# Tuning a nanobody against oxidized purine nucleoside triphosphate hydrolase

The target is oxidized purine nucleoside triphosphate hydrolase from the Parcubacteria group.

Target sequence: MRKVLTLCLAIQDGRLLLGMKKRGFGARWWNGFGGKIEEGETIEEAAKRETQEECGIVIRSMEGVGIHEFRFDSKPEEILEVHVFRVDTFEGEPIETEEMRPQWFVFAEIPYDTMWPDDRYWIPLFLAGKKFRTKFLFGAGDVILEKEILEVENLTMDG

Starting nanobody sequence: QVQLVESGGGLVQPGGSLRLSCAASGFTLKYFGVNWYRQVPGQGLEWVTSINTLSLTSYADSVKGRFTVSRDNPKSTVSLQMNSLKPEDTGVYYCMAEAGRNIFDYHWGQGTQVTVSS

Predicted structure:
């Protein structure tokens, strides 16, 4: 089974916007904004909807910059595919919601130790303006068993 | 074989206390974040509290200061201490464990009834 999620990250004035998750597994951890695609939505529509629901900003332009493929040794038939967008322009100010408490971070202060364990491997490419495709195999406790991180010119599947 | 089981629900008067337990078997609870939800008849599920793998907690505004969640990984349990109970706390309480990056690995309990009535 393949499930597709979205992840939006905004950069403004040399700072990265993250949200502290308020509930679930990652409660008190930091992440970008995104989630599942609802029936009838495009990936782009879902990315914009989830970001507005989670922090209140209205995305006006964004670009797909990365695709993650996550696999799990305990459920090898399941694939999690995450589409990463760089938010280029948006309206409104980030606000706290029931899901997230947003905060801007200078790049040197990004709290990798309280984020998903893969983030430290690909976010530097994101911050450098690069496009990428990744594969991660996770074991119990989100231990990374295998990883592949490829910088790409574009996200098409011909590569 | 894999189970989450809640216990400790019951009938209590307003102002009283209850302690719910969520017991896991068949999986390693320490790798999971645990959530408590409740369902009032005629409404959807309401998030109550979460405790992550580092025992950091968060609470819905309606229960802050009255409820305390904790985990005991050696005993494979999470507990919810509910104090100063109000009639609006009445509902079926569910625990739910989720494994983080592996969004396919999650478990729901069967629920336990909490009734706050004089």
């Amino acid at each position: 089974m393949r499930k597709v999620l979205t992840l939006c990250l905004a950069i403004q004035d040399g700072r990265l916007l993250l949200g502290m998750k308020k509930r679930g597994f990652g409660a008190r951890w930091w992440n970008g904004f995104g989630g599942k695609i609802e029936e009838g939505e495009t990936i782009e529509e879902a990315a914009k909807r989830e970001t507005q629901e989670e922090c209140g900003i209205v995305i006006r332009s964004m670009e797909g910059v990365g695709i993650h493929e996550f696999r799990f040794d305990s459920k090898p038939e399941e694939i999690l595919e995450v589409h990463v967008f760089r938010v280029d322009t948006f309206e409104g100010e980030p606000i706290e919601t029931e899901e997230m408490r947003p905060q801007w971070f200078v790049f040197a202060e990004i709290p990798y130790d309280t984020m998903w364990p893969d983030d430290r491997y690909w976010i530097p490419l994101f911050l450098a303006g690069k496009k990428f495709r990744t594969k991660f195999l996770f074991g119990a406790g989100d231990v990374i068993l295998e990883k592949e991180i490829l910088e790409v010119e574009n996200l098409t599947m011909d590569g | 074989q894999v189970q989450l089981v809640e216990s400790g629900g019951g009938l209590v008067q307003p102002g009283g206390s209850l302690r719910l337990s969520c017991a896991a078997s068949g999986f390693t609870l320490k790798y999971f974040g645990v959530n408590w939800y409740r369902q009032v008849p005629g409404q959807g599920l309401e998030w109550v509290t979460s405790i992550n793998t580092l025992s950091l907690t968060s609470y819905a505004d309606s229960v802050k200061g009255r409820f305390t969640v904790s985990r005991d990984n050696p005993k494979s349990t999470v507990s919810l201490q509910m104090n100063s109970l109000k009639p609006e706390d009445t509902g079926v309480y569910y625990c739910m464990a989720e494994a983080g990056r592996n969004i396919f690995d999650y478990h729901w309990g069967q629920g336990t009834q909490v009734t706050v009535s004089s």

Nothing here was measured: every structure and outcome is a computed prediction.

## CDR1 and the target's F25 loop

The first variant combines G33Y and N35S in the binder's CDR1, and it is expected to be a stronger binder than the starting design. Binder G33 only grazes target F25, whereas the tyrosine lies against target F25, G26, W29 and W116 and forms a hydrogen bond with W29. At binder position 35, the shorter serine loosens the contact with target G24.

An aromatic ring plausibly suits such aromatic surroundings, but the two mutations arrive together and neither can claim the gain alone. Both are carried into the running best.

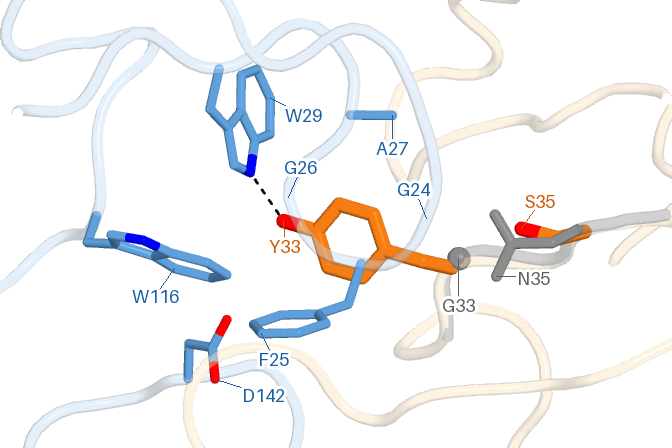
G33Y and N35S are shown near target G24, F25, W29 and W116, with old side chains in gray, new ones in orange and target residues in blue. Only one of the repeated predictions is pictured each time, with dashes for its possible hydrogen bonds; the text goes by what most predictions agree on, which may be fewer bonds.

## The CDR loops around target W29 and W116

With N52W in CDR2 and R101L in CDR3, the nanobody is expected to be a far weaker binder than the running best. Binder R101 rests among target F70, W116 and F138 and forms salt bridges with target D118 and D119. Leucine retains some of that packing and the backbone hydrogen bond to target D142, but it has no charge to offer the aspartates.

Binder W52 trades a hydrogen bond to the backbone of target A27 for contact with target G26 and W29, which binder Y33 no longer reaches. Lost charge pairing and competition between the rings may both contribute. Neither mutation is kept.

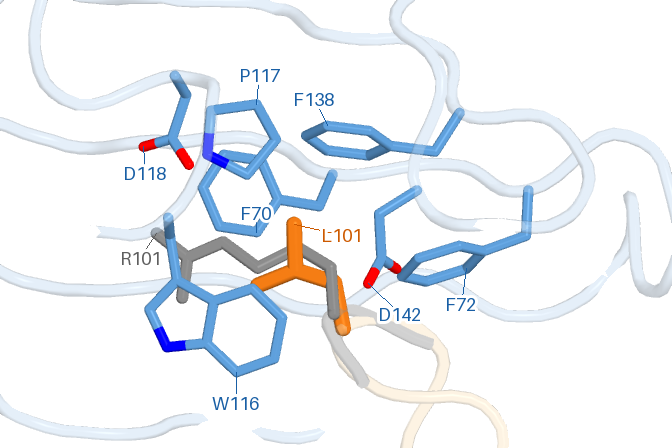
R101L is shown among target F70, W116, P117, D118, F138 and D142.

Y33A, E98D and D105K together give what is expected to be a stronger binder. Alanine surrenders the tyrosine's contacts. Binder D98 still touches target F25 but loses the glutamate's hydrogen bond to its backbone, and binder K105 only brushes target S74, where the aspartate lay against target K75.

Elsewhere, binder S58 gains contact with target R28, binder S50 and N52 lose their hydrogen bonds to the target backbone, and binder R101 loses its salt bridge to target D119. These changes are mostly losses and do not explain the improvement, though they show that the tyrosine is dispensable in this combination. The variant becomes the running best, carrying A33, S35, D98 and K105.

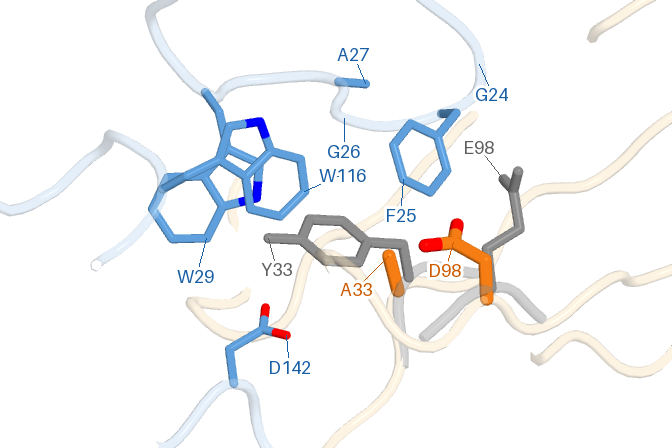
Y33A and E98D are shown beside target G24, F25, W29 and W116.

A variant bearing K30R, L54K and A99S is expected to be a weaker binder. Position 30 in CDR1 has no lasting contact with either side chain, and position 99 in CDR3 stays at the fringe of target D142. In CDR2, K54 preserves the leucine's contact with target W29 and adds a hydrogen bond to the backbone of target D113.

Binder N52 also gains contact with target W29, and binder R101 regains its salt bridge to target D119. The contacts therefore fail to account for the decline, a reminder that more interactions need not mean a better design. The running best stands.

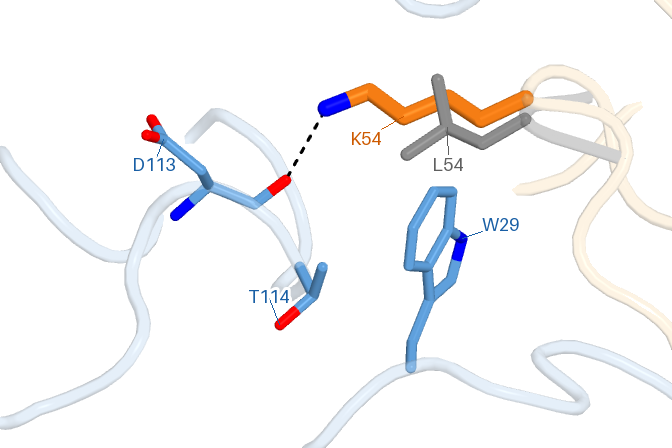
L54K is shown next to target W29, D113 and T114.

## CDR3 at target F72 and CDR2 at target R28 and W29

Pairing L54Q with F104M is expected to make a much weaker binder. In the running best, binder L54 leans on target W29, while binder F104 nestles among target M1, K3, F72, E78, I79 and L80. The variant cannot be placed reliably on the target, so its new contacts are unknown. Glutamine is more polar than leucine, and methionine lacks a flat, rigid ring, so either could impair packing. Both mutations are dropped.

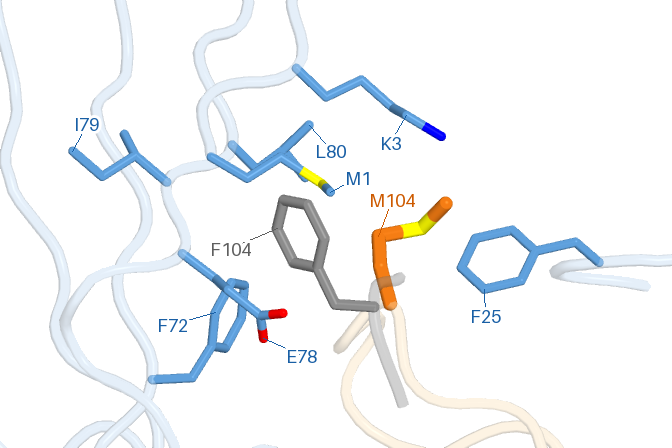
F104M is shown near target K3, F72, E78 and L80, with the variant laid onto the earlier design's pose.

S58E and R101V yield a design that is expected to be a far weaker binder. Before the change, binder S58 hydrogen-bonds to the backbone of target K22 and touches target R28, and binder R101 pairs with target D118. Afterward, the predicted arrangement is too uncertain to read. Valine has neither the reach nor the charge of arginine, which is a plausible cause, although the glutamate may share the blame. The running best is unchanged.

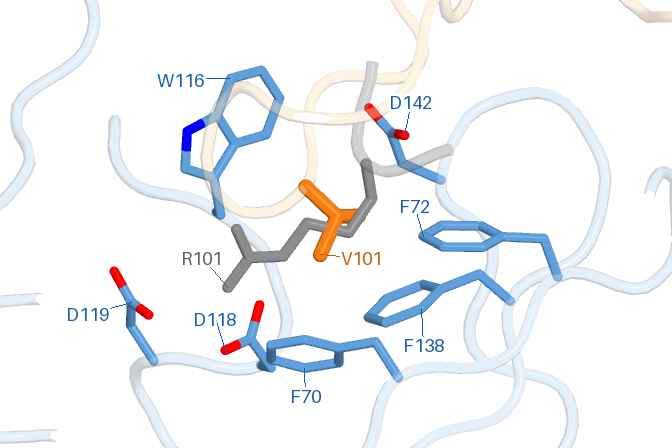
R101V is shown with target F70, W116, D118, D119 and F138.

When the consecutive CDR3 mutations G100T, N102W and I103L are introduced, a much weaker binder is expected. Binder G100 lies lightly against target F25, W116 and D142, binder N102 meets target F72, and binder I103 contacts target K3, F25 and L80. No dependable binding geometry emerges for the variant. Added bulk at positions 100 and 102, or altered branching at 103, may disturb the fit of the loop. None of these mutations is retained.

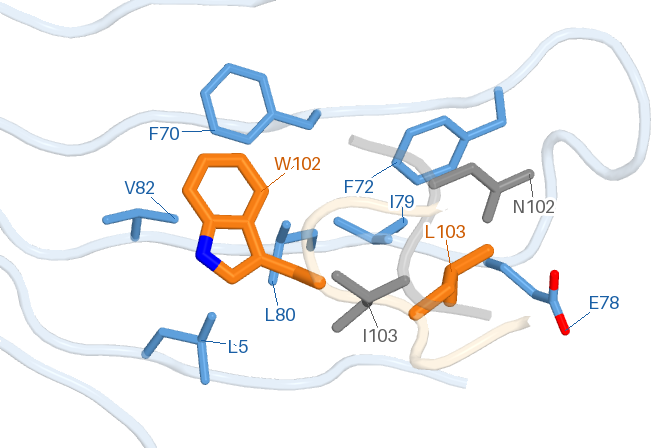
N102W and I103L are overlaid on the earlier design's pose, near target F70, F72 and L80.

The variant with A99Y and G100W is expected to be a far weaker binder. These small CDR3 residues make only glancing contacts in the running best, both of them with target D142, and the prediction finds no convincing placement once they are aromatic. A light contact does not necessarily signal room to fill: small residues may let the loop bend so that its neighbors reach the target. The binder keeps A99 and G100.

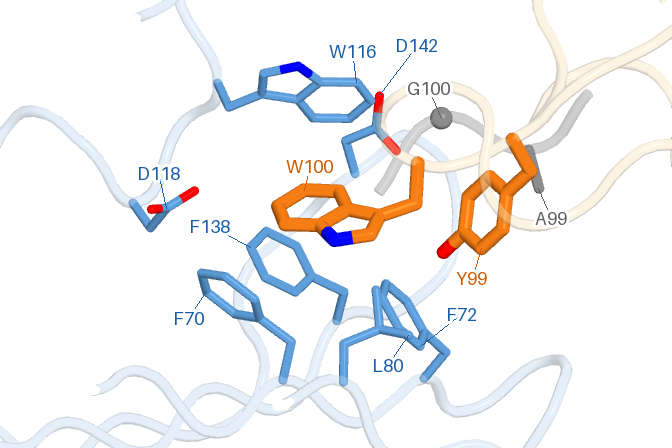
A99Y and G100W are shown amid target F70, F72, W116, F138 and D142.

Combining T57I in CDR2 with K105G in CDR3 is expected to produce a much weaker binder. Binder T57 hydrogen-bonds to target R28 through its backbone, which isoleucine could do in principle, and binder K105 only skims target S74. The variant's position on the target is unresolved, and the old contacts do not explain so large a loss. A change in loop shape or flexibility is one possibility. Both mutations are set aside.

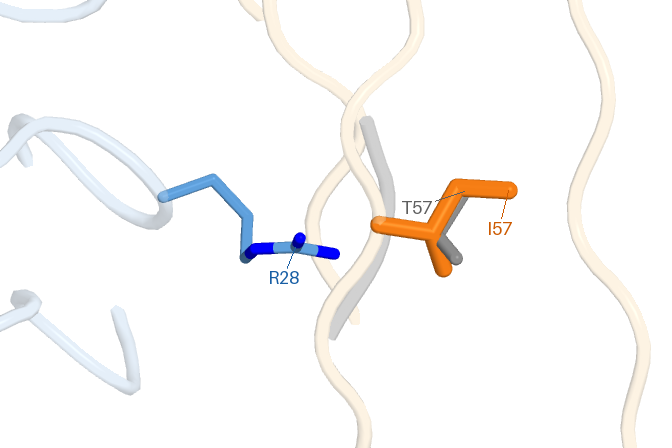
T57I is shown beside target R28, with the variant placed in the earlier design's pose.

With L54I and D98F, the design is expected to be a far weaker binder. Binder I54 touches target W29 as leucine did, and binder F98 keeps the contact with target F25 while adding one with target G24. However, binder F104 loses touch with target L80. A bulky ring replacing a small charged residue near the base of CDR3 might shift the loop, but its effect cannot be separated from that of L54I. The running best stays as it is.

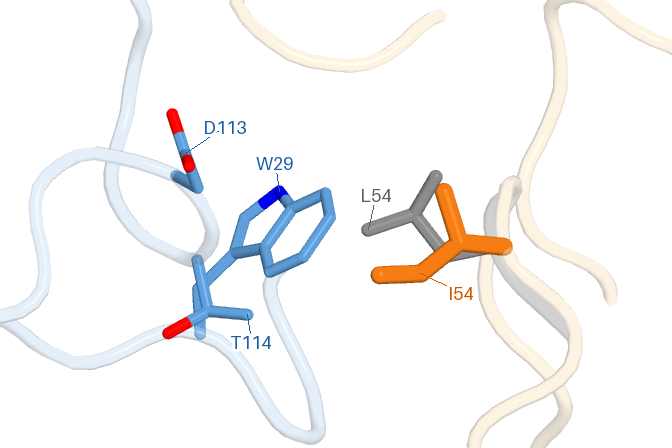
L54I is shown alongside target W29, D113 and T114.

R101I and N102F, side by side in CDR3, are expected to make the nanobody a much weaker binder. They replace the arginine that pairs with target D118 and the asparagine that rests on target F72, and the resulting complex cannot be modelled with confidence. Although this part of the target is rich in aromatic rings, it also holds acidic residues, which purely hydrophobic side chains may suit poorly. Neither mutation goes forward.

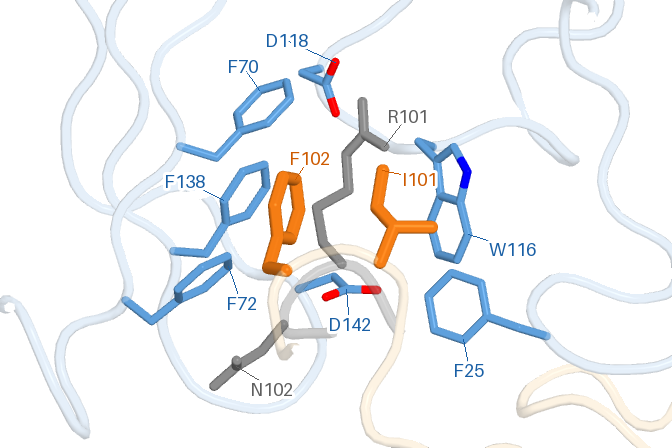
R101I and N102F are superimposed on the earlier design's pose, among target F70, F72, W116 and D118.

## CDR1 and CDR2 positions, and the pocket around binder F104

A33G and S55G leave a design that is expected to be about as strong a binder as the running best. Neither binder position holds a steady contact before or after. Binder S50 and N52 recover their hydrogen bonds to the backbone of target G24 and A27, respectively, and binder R101 gains contact with target F72, all without a clear net benefit. Glycine appears tolerated at both sites, but the running best keeps A33 and S55.

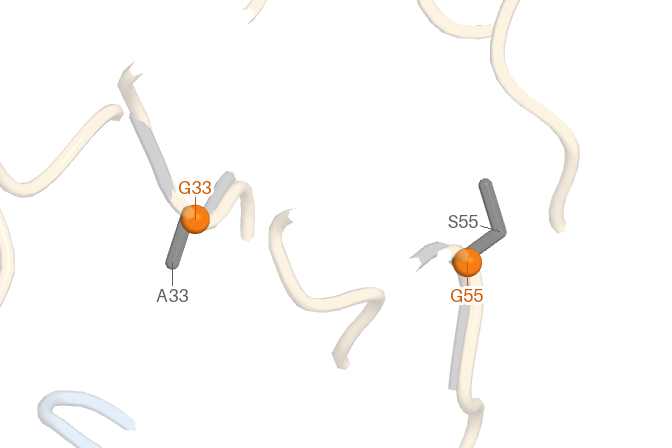
A33G and S55G are shown with no target residue close enough to be drawn.

From S35D, R101G and F104L, a far weaker binder is expected. Binder S35 only just reaches target G24, whereas binder R101 and F104 make extensive contacts, centered near target W116 and F72. The variant has no trustworthy placement. Removing the arginine side chain and shrinking the phenylalanine could undermine both patches, and the new charge at position 35 may add a cost of its own. All three mutations are discarded.

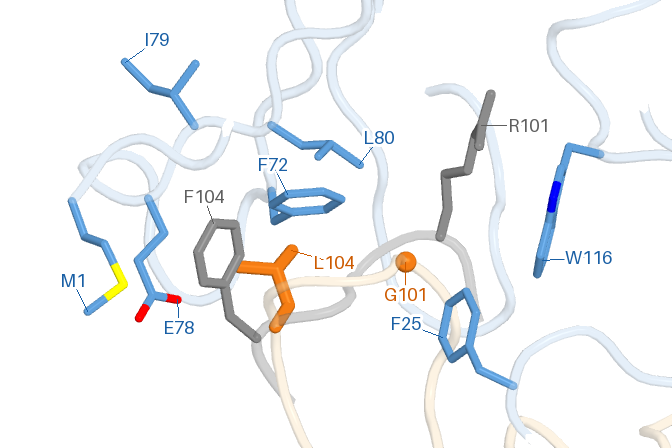
R101G and F104L are laid onto the earlier design's pose, near target F25, F72, L80 and W116.

The nanobody carrying L56W, G100L and F104V is expected to be a much weaker binder. These mutations enlarge the CDR2 residue lying against target R28, add a side chain near target F25 and W116, and remove the ring that meets target F72 and L80. The prediction does not settle on a binding mode, so crowding at the first two sites and poor filling at the third remain conjectures. The running best is retained.

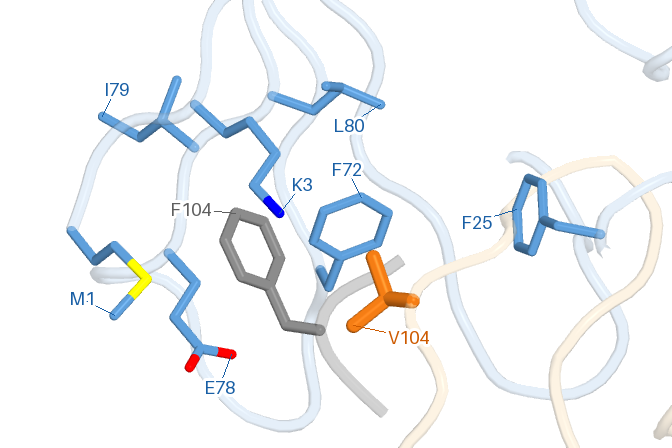
F104V is shown in the earlier design's pose, with target M1, K3, F72 and L80.

Y31W in CDR1 and L56V in CDR2 are expected to give a far weaker binder. Binder W31 sits against target A140 and G141 just as tyrosine did, and binder V56 still touches target R28. The unchanged contact partners offer no explanation. Even mutations that preserve aromatic or aliphatic character alter size and shape, which may matter here. This pair is not adopted.

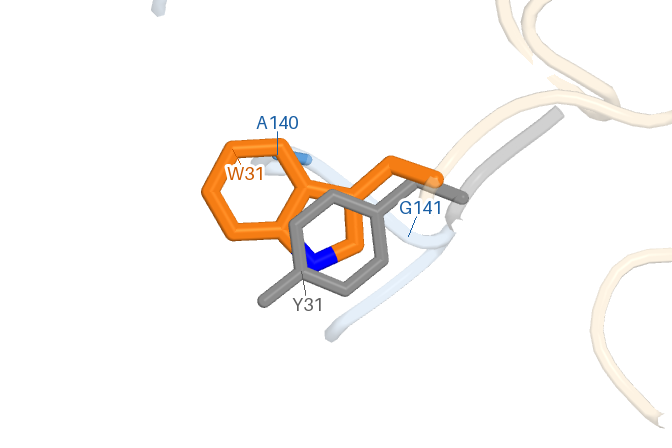
Y31W is shown against target A140 and G141.

With L56I and F104Y, the variant is expected to be a much weaker binder. Isoleucine moves the branch point of the side chain beside target R28, and tyrosine adds a hydroxyl to the ring seated among target F72, I79 and L80. The modelled complex is too uncertain to supply new contacts. The hydroxyl may lack room or a hydrogen-bonding partner, though L56I could also be responsible. Neither mutation is kept.

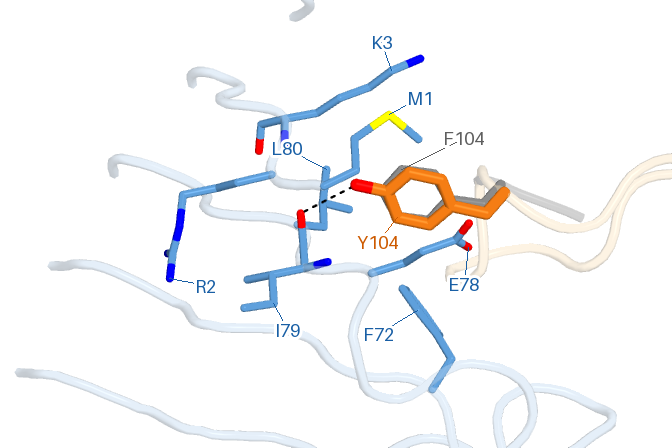
F104Y is shown among target M1, K3, F72, E78, I79 and L80.

## The whole interface

The best design overall is the one produced by the third variant, which differs from the start by G33A, N35S, E98D and D105K. It is expected to be a far stronger binder than the starting nanobody, and its interface is predicted with confidence.

Final nanobody sequence: QVQLVESGGGLVQPGGSLRLSCAASGFTLKYFAVSWYRQVPGQGLEWVTSINTLSLTSYADSVKGRFTVSRDNPKSTVSLQMNSLKPEDTGVYYCMADAGRNIFKYHWGQGTQVTVSS

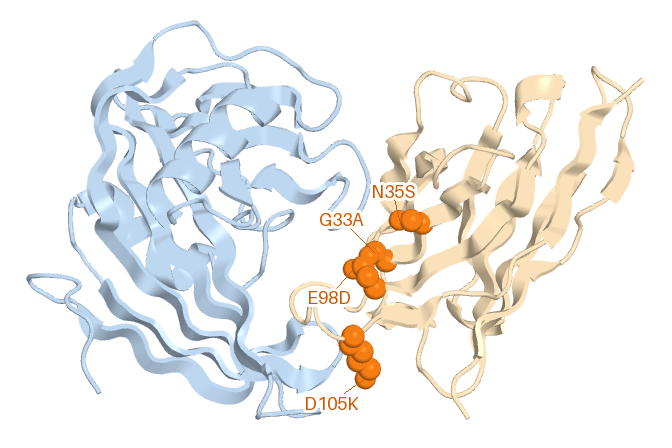
The final complex is shown with the target in pale blue, the binder in pale orange and the side chains that differ from the start as orange spheres.

The predictions favor a binder anchored by CDR3. Binder R101 supplies a long, positively charged side chain that lies among target F70, W116 and F138 and pairs with target D118, while its backbone bonds to target D142. Binder F104 supplies a nonpolar ring for the pocket around target K3, F72 and L80, supported by a compact polar N102 and an aliphatic I103. Every variant that replaces R101 or F104 is predicted to bind far more weakly, although each carries other mutations too.

Around that core, the favored design sets binder Y31 against target A140 and G141, framework W47 against target R23, and binder D98 against target F25. In CDR2, the leucines at positions 54 and 56 meet target W29 and R28, the backbone of T57 bonds to target R28, and the small polar S58 bonds to the backbone of target K22. Alanine or glycine suffices at binder position 33, while binder S35, D98 and K105 are supported only as parts of the combinations in which they appear.

The predictions disfavor combinations that put larger side chains at binder positions 99 and 100, strip the charge from 101, make 102 aromatic, alter the ring at 104 or replace the leucines at 54 and 56. They favor preserving these features over adding contacts for their own sake.